# Fitting a helical minibinder to a bacterial methyltransferase

The surface covered by this binder had an aromatic patch on the target's helices, a few charged residues beside it, and a region of loop and strand with serines, tyrosines and exposed backbone. It belonged to a bacterial class I SAM-dependent methyltransferase, and the binder was a 67-residue minibinder.

Target sequence: MKQKKVFLEKEGDAWFERNHSALQKQKFDLQDPVISAIHRCINADLSQKKNKVALLEIGCGEGKRLKYLSKKFNISCQGIEPSQKAVAMAIGNKLSVVQGTADSLPYDCQIFDIVVFGFCLYLCDREHLFQIAHEADRVLKKSGWIVIHDFFSTKPSSNEYHHFSGLYAYKMDYRKLFDWHPDYTCFSHEVIKHAGNGYTDDPNEWVAISVLRKRALN

Starting binder sequence: MLSEELRKFAMEKLLEVMEEIREQYKAEGKDDDDVEEVLEEIEGFMEAIGFTEEEIEEFVDKFKAKL

A model of the two together, with the target as the first chain:
């Protein structure tokens, strides 16, 4: 059974419900390492003609990061999320969020300056990983940025997903979804611990925030 | 879109990821049919980004020839 279907039909909402209280307590500001990475991307592009930055977050939940970004910075934010309940909350907060999955993005080519994977790749079907990367690349403008926030491992691993038998949670170096493409360069890759702040020598606690730049070449 | 040289580079990177997925699937107790499904999706992806039929066949042969 495809994990995508389970998350669209059942586990997306179940996950959102289980984690809603913790998400309400989480601060989404410049101390959030994903927002900090996005801010650096915006600042790097402050040269010359400035159009309003367009950003997509894949796996955006109820859109709390998008709300902060749109209020704090002059950027246009969109999100895509499998949980119908999370989407309904995002829409209720006047955010531009649609229900869906990363392997089929309902957007035109080359409309986003920044595409963010918001801690969702570890639950995606492995056979869809390159289609997911292809879709992100398709909607990203040349001279755009990919930001990846997810579990990190130097050796790929999987564990049975605790909340739904038959599904798996996957750890890997998700930069490999773009390593084949000559226009991408990793400008930063920070490995931090999942719980709390800072660094750890425990690989089971690793998450990564990776910033990739797509060059505007021939 | 990619030059022939760049498609060869991309093929090597794709093979690395496909081998990692095979290892993950073995650890999960998944069988050859599950791996074949992933391979079919990768073949479709390779076609979509401009690999030739001959290059896709080479990729499949390399992947299946590994011991």
């Amino acid at each position: 059974m495809k994990q995508k279907k389970v998350f669209l039909e059942k586990e997306g909402d179940a996950w959102f419900e289980r984690n809603h209280s913790a998400l309400q307590k989480q601060k989404f500001d410049l101390q959030d390492p994903v927002i900090s990475a996005i801010h650096r991307c915006i600042n790097a592009d402050l040269s010359q003609k400035k159009n309003k930055v367009a950003l997509l977050e894949i796996g955006c939940g109820e859109g709390k990061r998008l709300k902060y970004l749109s209020k704090k910075f002059n950027i246009s934010c969109q999100g895509i999320e499998p949980s119908q309940k999370a989407v309904a909350m995002a829409i209720g907060n006047k955010l531009s969020v649609v229900q869906g999955t990363a392997d089929s993005l309902p957007y035109d080519c080359q409309i986003f300056d920044i595409v963010v994977f918001g801690f969702c790749l570890y639950l995606c079907d492995r056979e869809h990983l390159f289609q997911i990367a292809h879709e992100a690349d398709r909607v990203l403008k040349k001279s755009g940025w990919i930001v990846i926030h997810d579990f990190f491992s130097t050796k790929p691993s999987s564990n049975e997903y605790h909340h739904f038998s038959g599904l798996y949670a996957y750890k890997m170096d998700y930069r490999k979804l773009f390593d084949w493409h000559p226009d991408y360069t990793c400008f930063s890759h920070e490995v931090i611990k999942h719980a709390g702040n800072g660094y750890t020598d425990d690989p089971n606690e690793w998450v990564a925030i990776s910033v990739l730049r797509k060059r505007a070449l021939n | 879109m990619l030059s022939e040289e760049l498609r060869k580079f991309a093929m090597e990177k794709l093979l690395e990821v496909m081998e990692e997925i095979r290892e993950q699937y073995k650890a999960e107790g998944k069988d050859d049919d599950d791996v074949e499904e992933v391979l079919e999706e990768i073949e479709g992806f390779m076609e979509a980004i401009g690999f030739t039929e001959e290059e896709i066949e080479e990729f499949v042969d390399k992947f299946k020839a590994k011991l």

In the starting model, the binder's Ala10, Leu14, Val17, Ile42, Phe45 and Ile49 covered the patch around the target's Phe130 and Trp180. Binder helix 1 continued past target Lys176 toward Pro156, Ser157 and Ser158, while helix 2 crossed target Glu127.

Nothing was measured in a laboratory: all structures and outcomes here are computed predictions. Each mutant of the binder was compared with the best design so far, called the reference.

## The end of helix 1 and the adjoining loop

The first mutant, A27Q, outperformed the starting design in silico. Ala27, near the end of binder helix 1, had made no lasting contact with the target. Gln27 hydrogen-bonded to the backbone of target Pro156 and Ser158 and rested against Ser157, while the binder's Glu23 and Gln24 picked up packing nearby. A long side chain ending in an amide probably suited this exposed backbone, and the mutant became the reference.

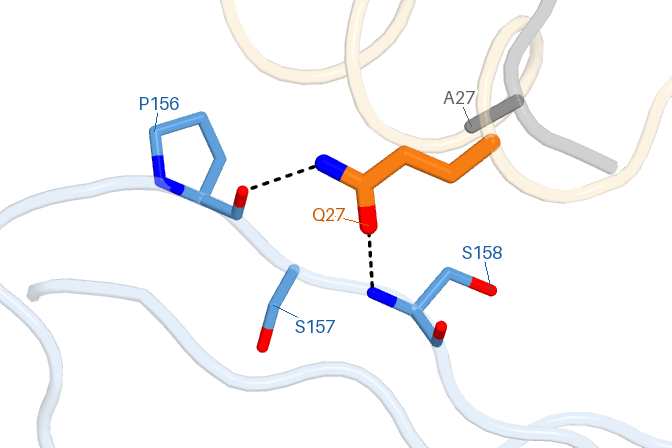
A27Q, with the old side chain in gray, the new one in orange, and target Pro156, Ser157 and Ser158 in blue. These views use one predicted model apiece and draw its polar contacts as dashes; the discussion ignores those that don't recur across predictions.

With Q27S at the same position, predicted affinity decreased. Ser27 still hydrogen-bonded to target Ser158, but glutamine's bonds to the backbone disappeared, as did the contact between binder Glu23 and target Pro156. Serine was apparently too short to do the same job, so Gln27 stayed.

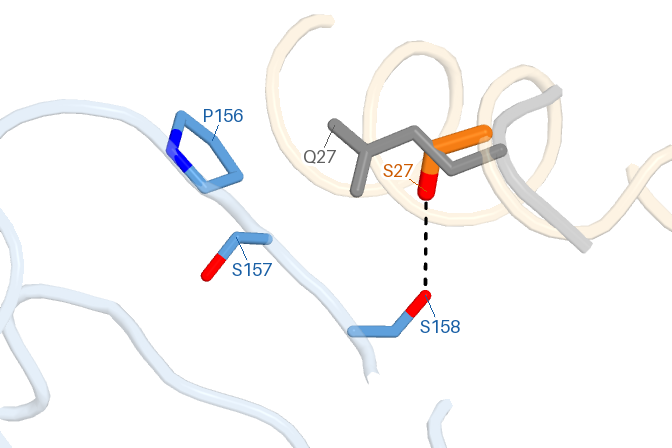
Q27S beside target Pro156, Ser157 and Ser158.

K30F, in the loop after helix 1, scored far below the reference and was dropped. Binder Lys30 had only grazed target Tyr170, yet with phenylalanine there the binder could not be placed reliably. Such a faint original contact does not explain so large an effect.

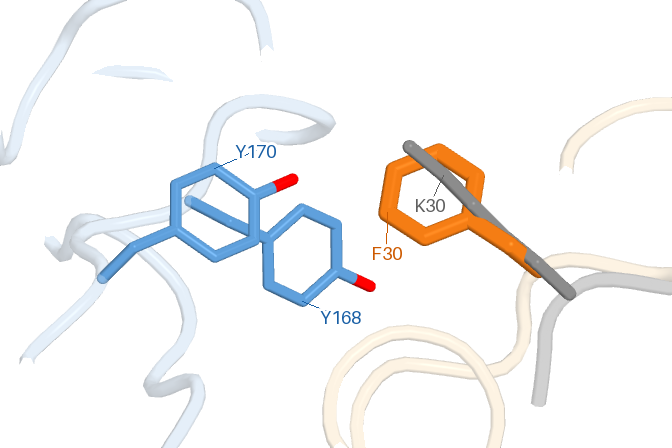
K30F laid onto the reference pose, near target Tyr168 and Tyr170.

Back on helix 1, Q27E was predicted to diminish binding. Glu27 kept none of glutamine's contacts, and binder Glu28 lost its packing against target Ser158. Glutamate has about the same reach as glutamine, but its charged side chain cannot donate a hydrogen bond to a backbone carbonyl. That suggests the amide mattered as well as the length, and Gln27 was again retained.

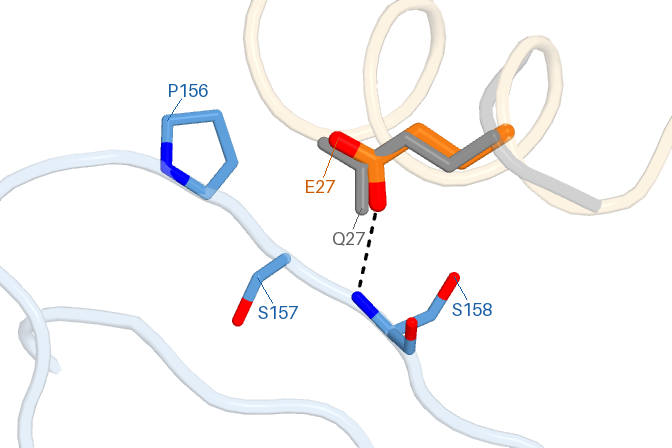
Q27E alongside target Pro156, Ser157 and Ser158.

## The charged residues around the aromatic patch

E16R, midway along helix 1, underperformed in silico and was discarded. Binder Glu16 had brushed target Lys176, whereas Arg16 found no stable partner. The binder shifted, its Val17 and Glu20 losing their packing against Lys176 and its Glu23 leaving target Pro156. Placing a positive charge near the lysine may have been responsible.

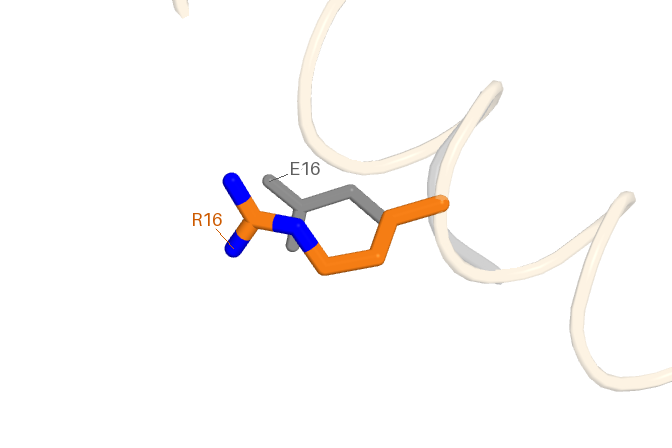
E16R, with the old binder laid onto the new pose and no target residue near enough to draw.

On helix 2, E41D was predicted to be harmful, so Glu41 remained. The mutation kept the negative charge and shortened the side chain by one carbon. Both residues lay against target Glu127, leaving no clear reason for the decline.

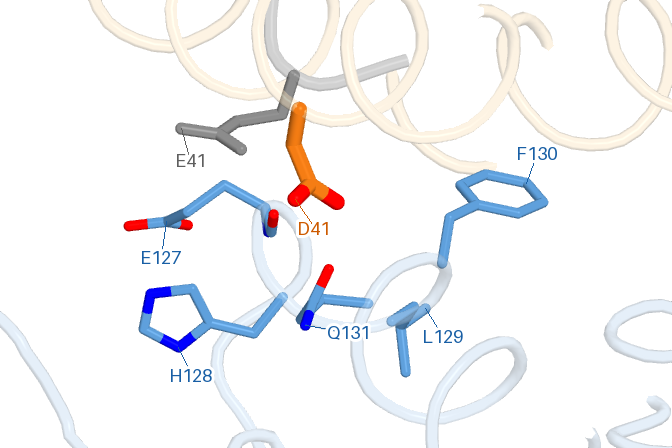
E41D with the target stretch from Glu127 to Gln131.

K13L scored below the reference and was not kept. On helix 1, Leu13 sat against target Asp179 and Trp180, as lysine had. Binder Glu16 gained a salt bridge to target Lys176, but farther along the helix, Glu23, Gln24 and Gln27 lost contacts with target Pro156 or Ser157. Lysine may fit better because it offers both a hydrocarbon stem for the tryptophan and a positive charge near the aspartate.

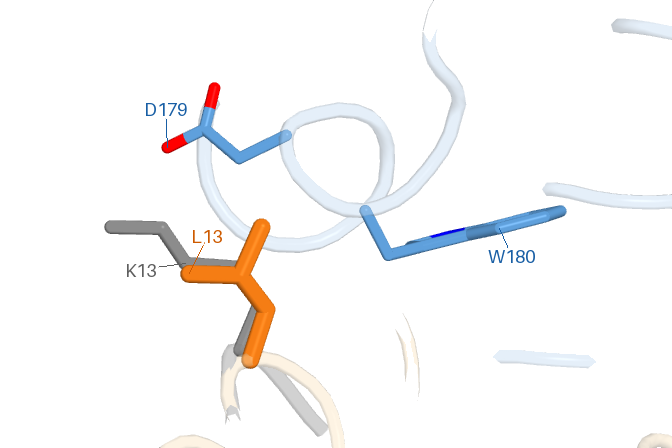
K13L next to target Asp179 and Trp180.

E20D brought a large increase in predicted affinity and became the reference. From helix 1, Asp20 preserved the salt bridge to target Lys176 and the contact with Pro156. It no longer packed against the lysine, and binder Glu28 stopped packing against target Ser158. A shorter, less flexible side chain may hold the same charge pair at a lower cost in freedom of motion, though the contacts alone do not account for the size of the gain.

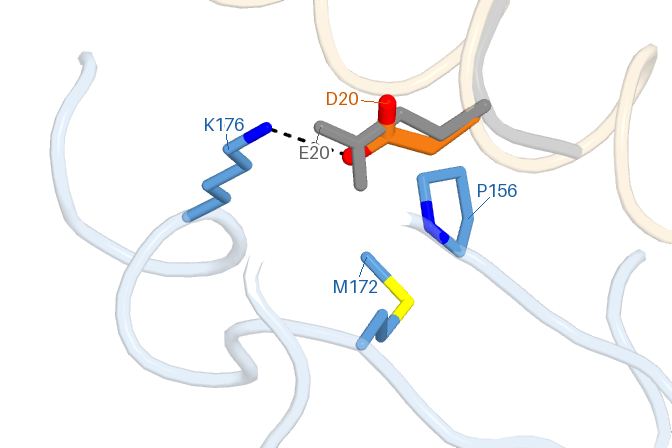
E20D among target Pro156, Met172 and Lys176.

The charge reversal E37R, on helix 2, left predicted affinity about unchanged. Binder Glu37 had formed a salt bridge with target Lys2 while lying against the like-charged Glu127. Arg37 gave up the bridge and only skimmed Glu127, which also lost its hydrogen bond from binder Tyr25. Relief from repulsion may have balanced those losses, and the reference stood.

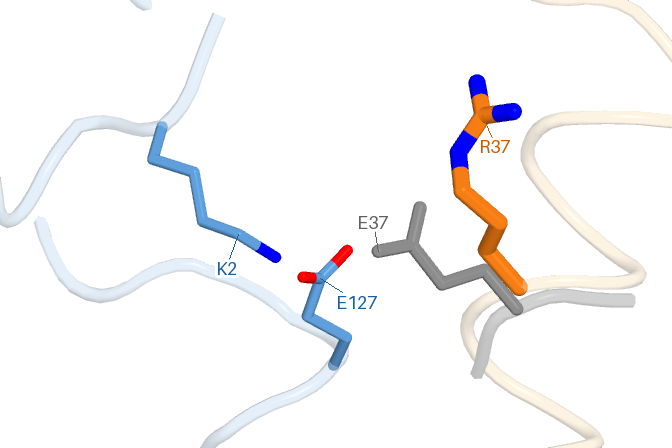
E37R with target Lys2 and Glu127.

## Polar contacts and packing across both helices

The double mutant K13Y/Y25D underperformed by a wide margin in silico and was set aside. In the reference, binder Lys13 lay against target Asp179 and Trp180, while Tyr25, also on helix 1, leaned on target Arg126 and hydrogen-bonded to Glu127. The mutant yielded no trustworthy bound arrangement from which to read new contacts. An aspartate near Glu127 could be repelled, but the blame cannot be assigned to either mutation alone.

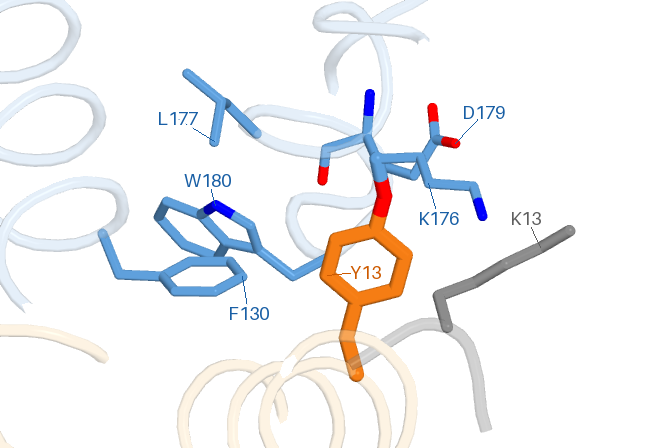
K13Y, shown with target Phe130, Lys176, Asp179 and Trp180.

E28A/E41S, which removed an acid from each helix, was predicted to boost binding. Binder Glu28 had hydrogen-bonded to target Ser158 and Tyr170. Ala28 instead used its backbone to bond to Ser158 and Tyr168, and still packed against Tyr168. On helix 2, Ser41 stayed against target Glu127 and added a hydrogen bond to its backbone.

Neighboring binder residues adjusted too: Gln24 traded a hydrogen bond to target Ser157 for one to Ser158, Lys30 met target Tyr168, and Tyr25 lost its bond to Glu127. Small, neutral side chains may have allowed a closer approach with less repulsion, although neither mutation was tested alone. Both entered the reference.

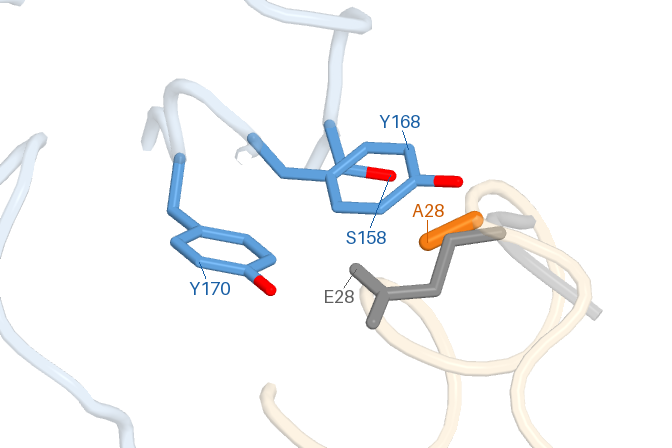
E28A near target Ser158, Tyr168 and Tyr170.

I42L, on the hydrophobic face of helix 2, was predicted to be harmless but offered no advantage, so it was not adopted. Leu42 covered target Phe130 as isoleucine had, and binder Ile21 also came into contact with the ring. The patch seemed to accept either branching pattern.

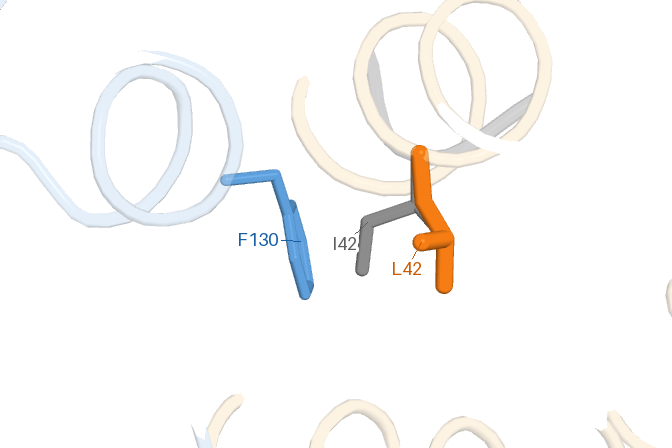
I42L beside target Phe130.

Predicted affinity decreased with K13H, and the reference kept its lysine. Binder His13 touched the same target residues, Asp179 and Trp180, so the contacts revealed no obvious defect. Histidine is mostly uncharged at neutral pH, however, and leucine and tyrosine also lack a charge. All three results were consistent with a preference for a positive residue near Asp179.

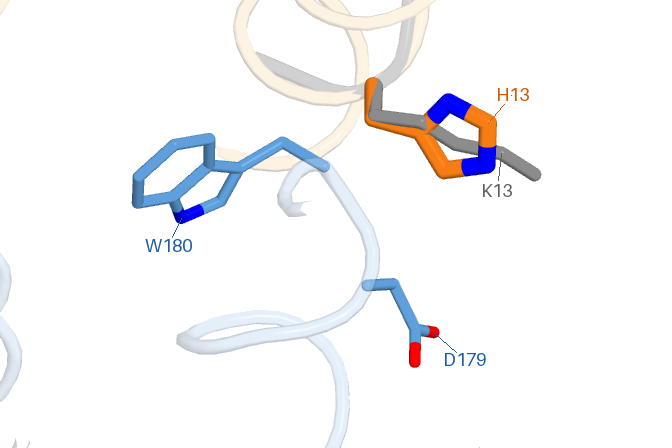
K13H with target Asp179 and Trp180.

E37L scored about level with the reference and was not carried forward. Binder Leu37 lay against target Glu127, removing both the like-charge pairing there and the salt bridge to target Lys2. As with arginine, losing an attraction and a repulsion together may have evened out.

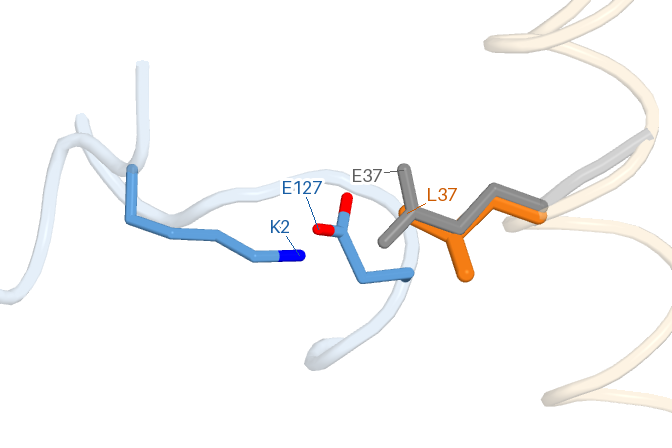
E37L near target Lys2 and Glu127.

Q24D/F45Y was predicted to be very harmful, and neither mutation was kept. On helix 1, Gln24 had packed against target Pro156, Ser157 and Tyr170 and hydrogen-bonded to Ser158 and the backbone of Lys171. Asp24 retained only Tyr170. On helix 2, Phe45 had nestled among target Phe130, His134 and Trp180, whereas Tyr45 left Phe130 and added Ala133, Asp137 and His181.

The binder moved, making some new contacts while its Leu6 left target Pro182 and its Ile21 left Arg126. Either the lost amide or the added hydroxyl could have driven the shift.

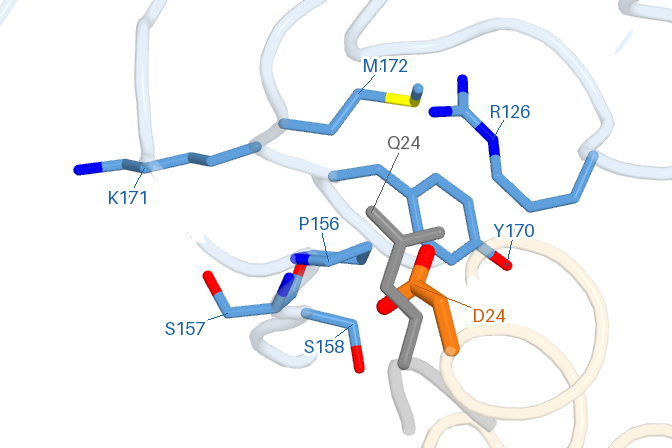
Q24D amid target residues including Pro156, Ser157, Ser158, Tyr170 and Lys171.

In the binder's connecting loop, D31T made no appreciable difference to predicted affinity. Neither aspartate nor threonine held a steady contact with the target, which probably explains the indifference. Asp31 stayed.

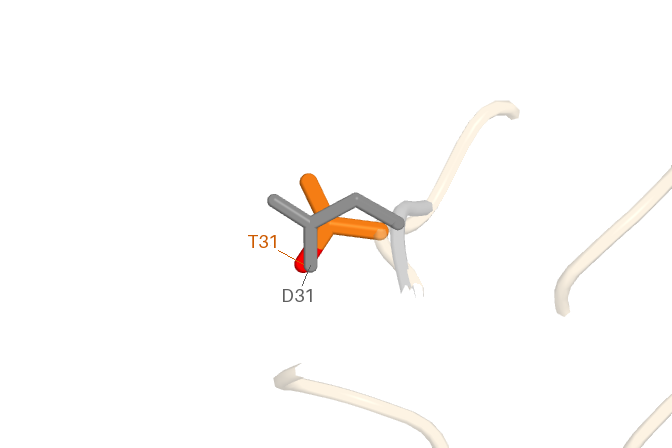
D31T, with no target residue close enough to be shown.

## The interface as a whole

The best design carried E20D/A27Q/E28A/E41S. It far outperformed the starting binder in silico, and its interface was predicted with confidence.

Final binder sequence: MLSEELRKFAMEKLLEVMEDIREQYKQAGKDDDDVEEVLESIEGFMEAIGFTEEEIEEFVDKFKAKL

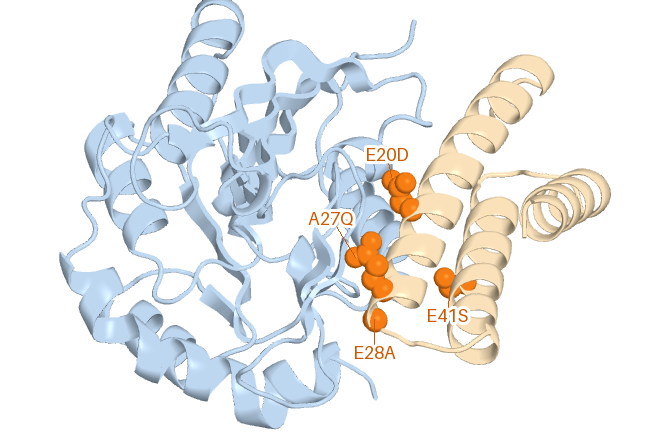
The final complex, with the target in pale blue, the binder in pale orange and the mutated side chains as orange spheres.

The predictions favored a binder with a hydrophobic face over target Phe130 and Trp180, supplied by Ala10, Leu14, Val17, Ile42, Phe45 and Ile49. Most of these were never varied, though leucine served about equally well at position 42. At the rim, the preferred binder residues were Lys13 beside target Asp179 and Trp180, and a short acid, Asp20, paired with target Lys176.

Along the target's exposed backbone, the models favored a long, neutral amide at binder position 27, with Gln24 making similar contacts nearby. Small, neutral residues at binder positions 28 and 41 were favored as a pair, while positions 31 and 37 tolerated the replacements tried.

The predictions argued against uncharged residues at binder position 13, arginine at 16, serine or glutamate at 27, phenylalanine at 30 and aspartate at 41, as well as the combinations K13Y/Y25D and Q24D/F45Y.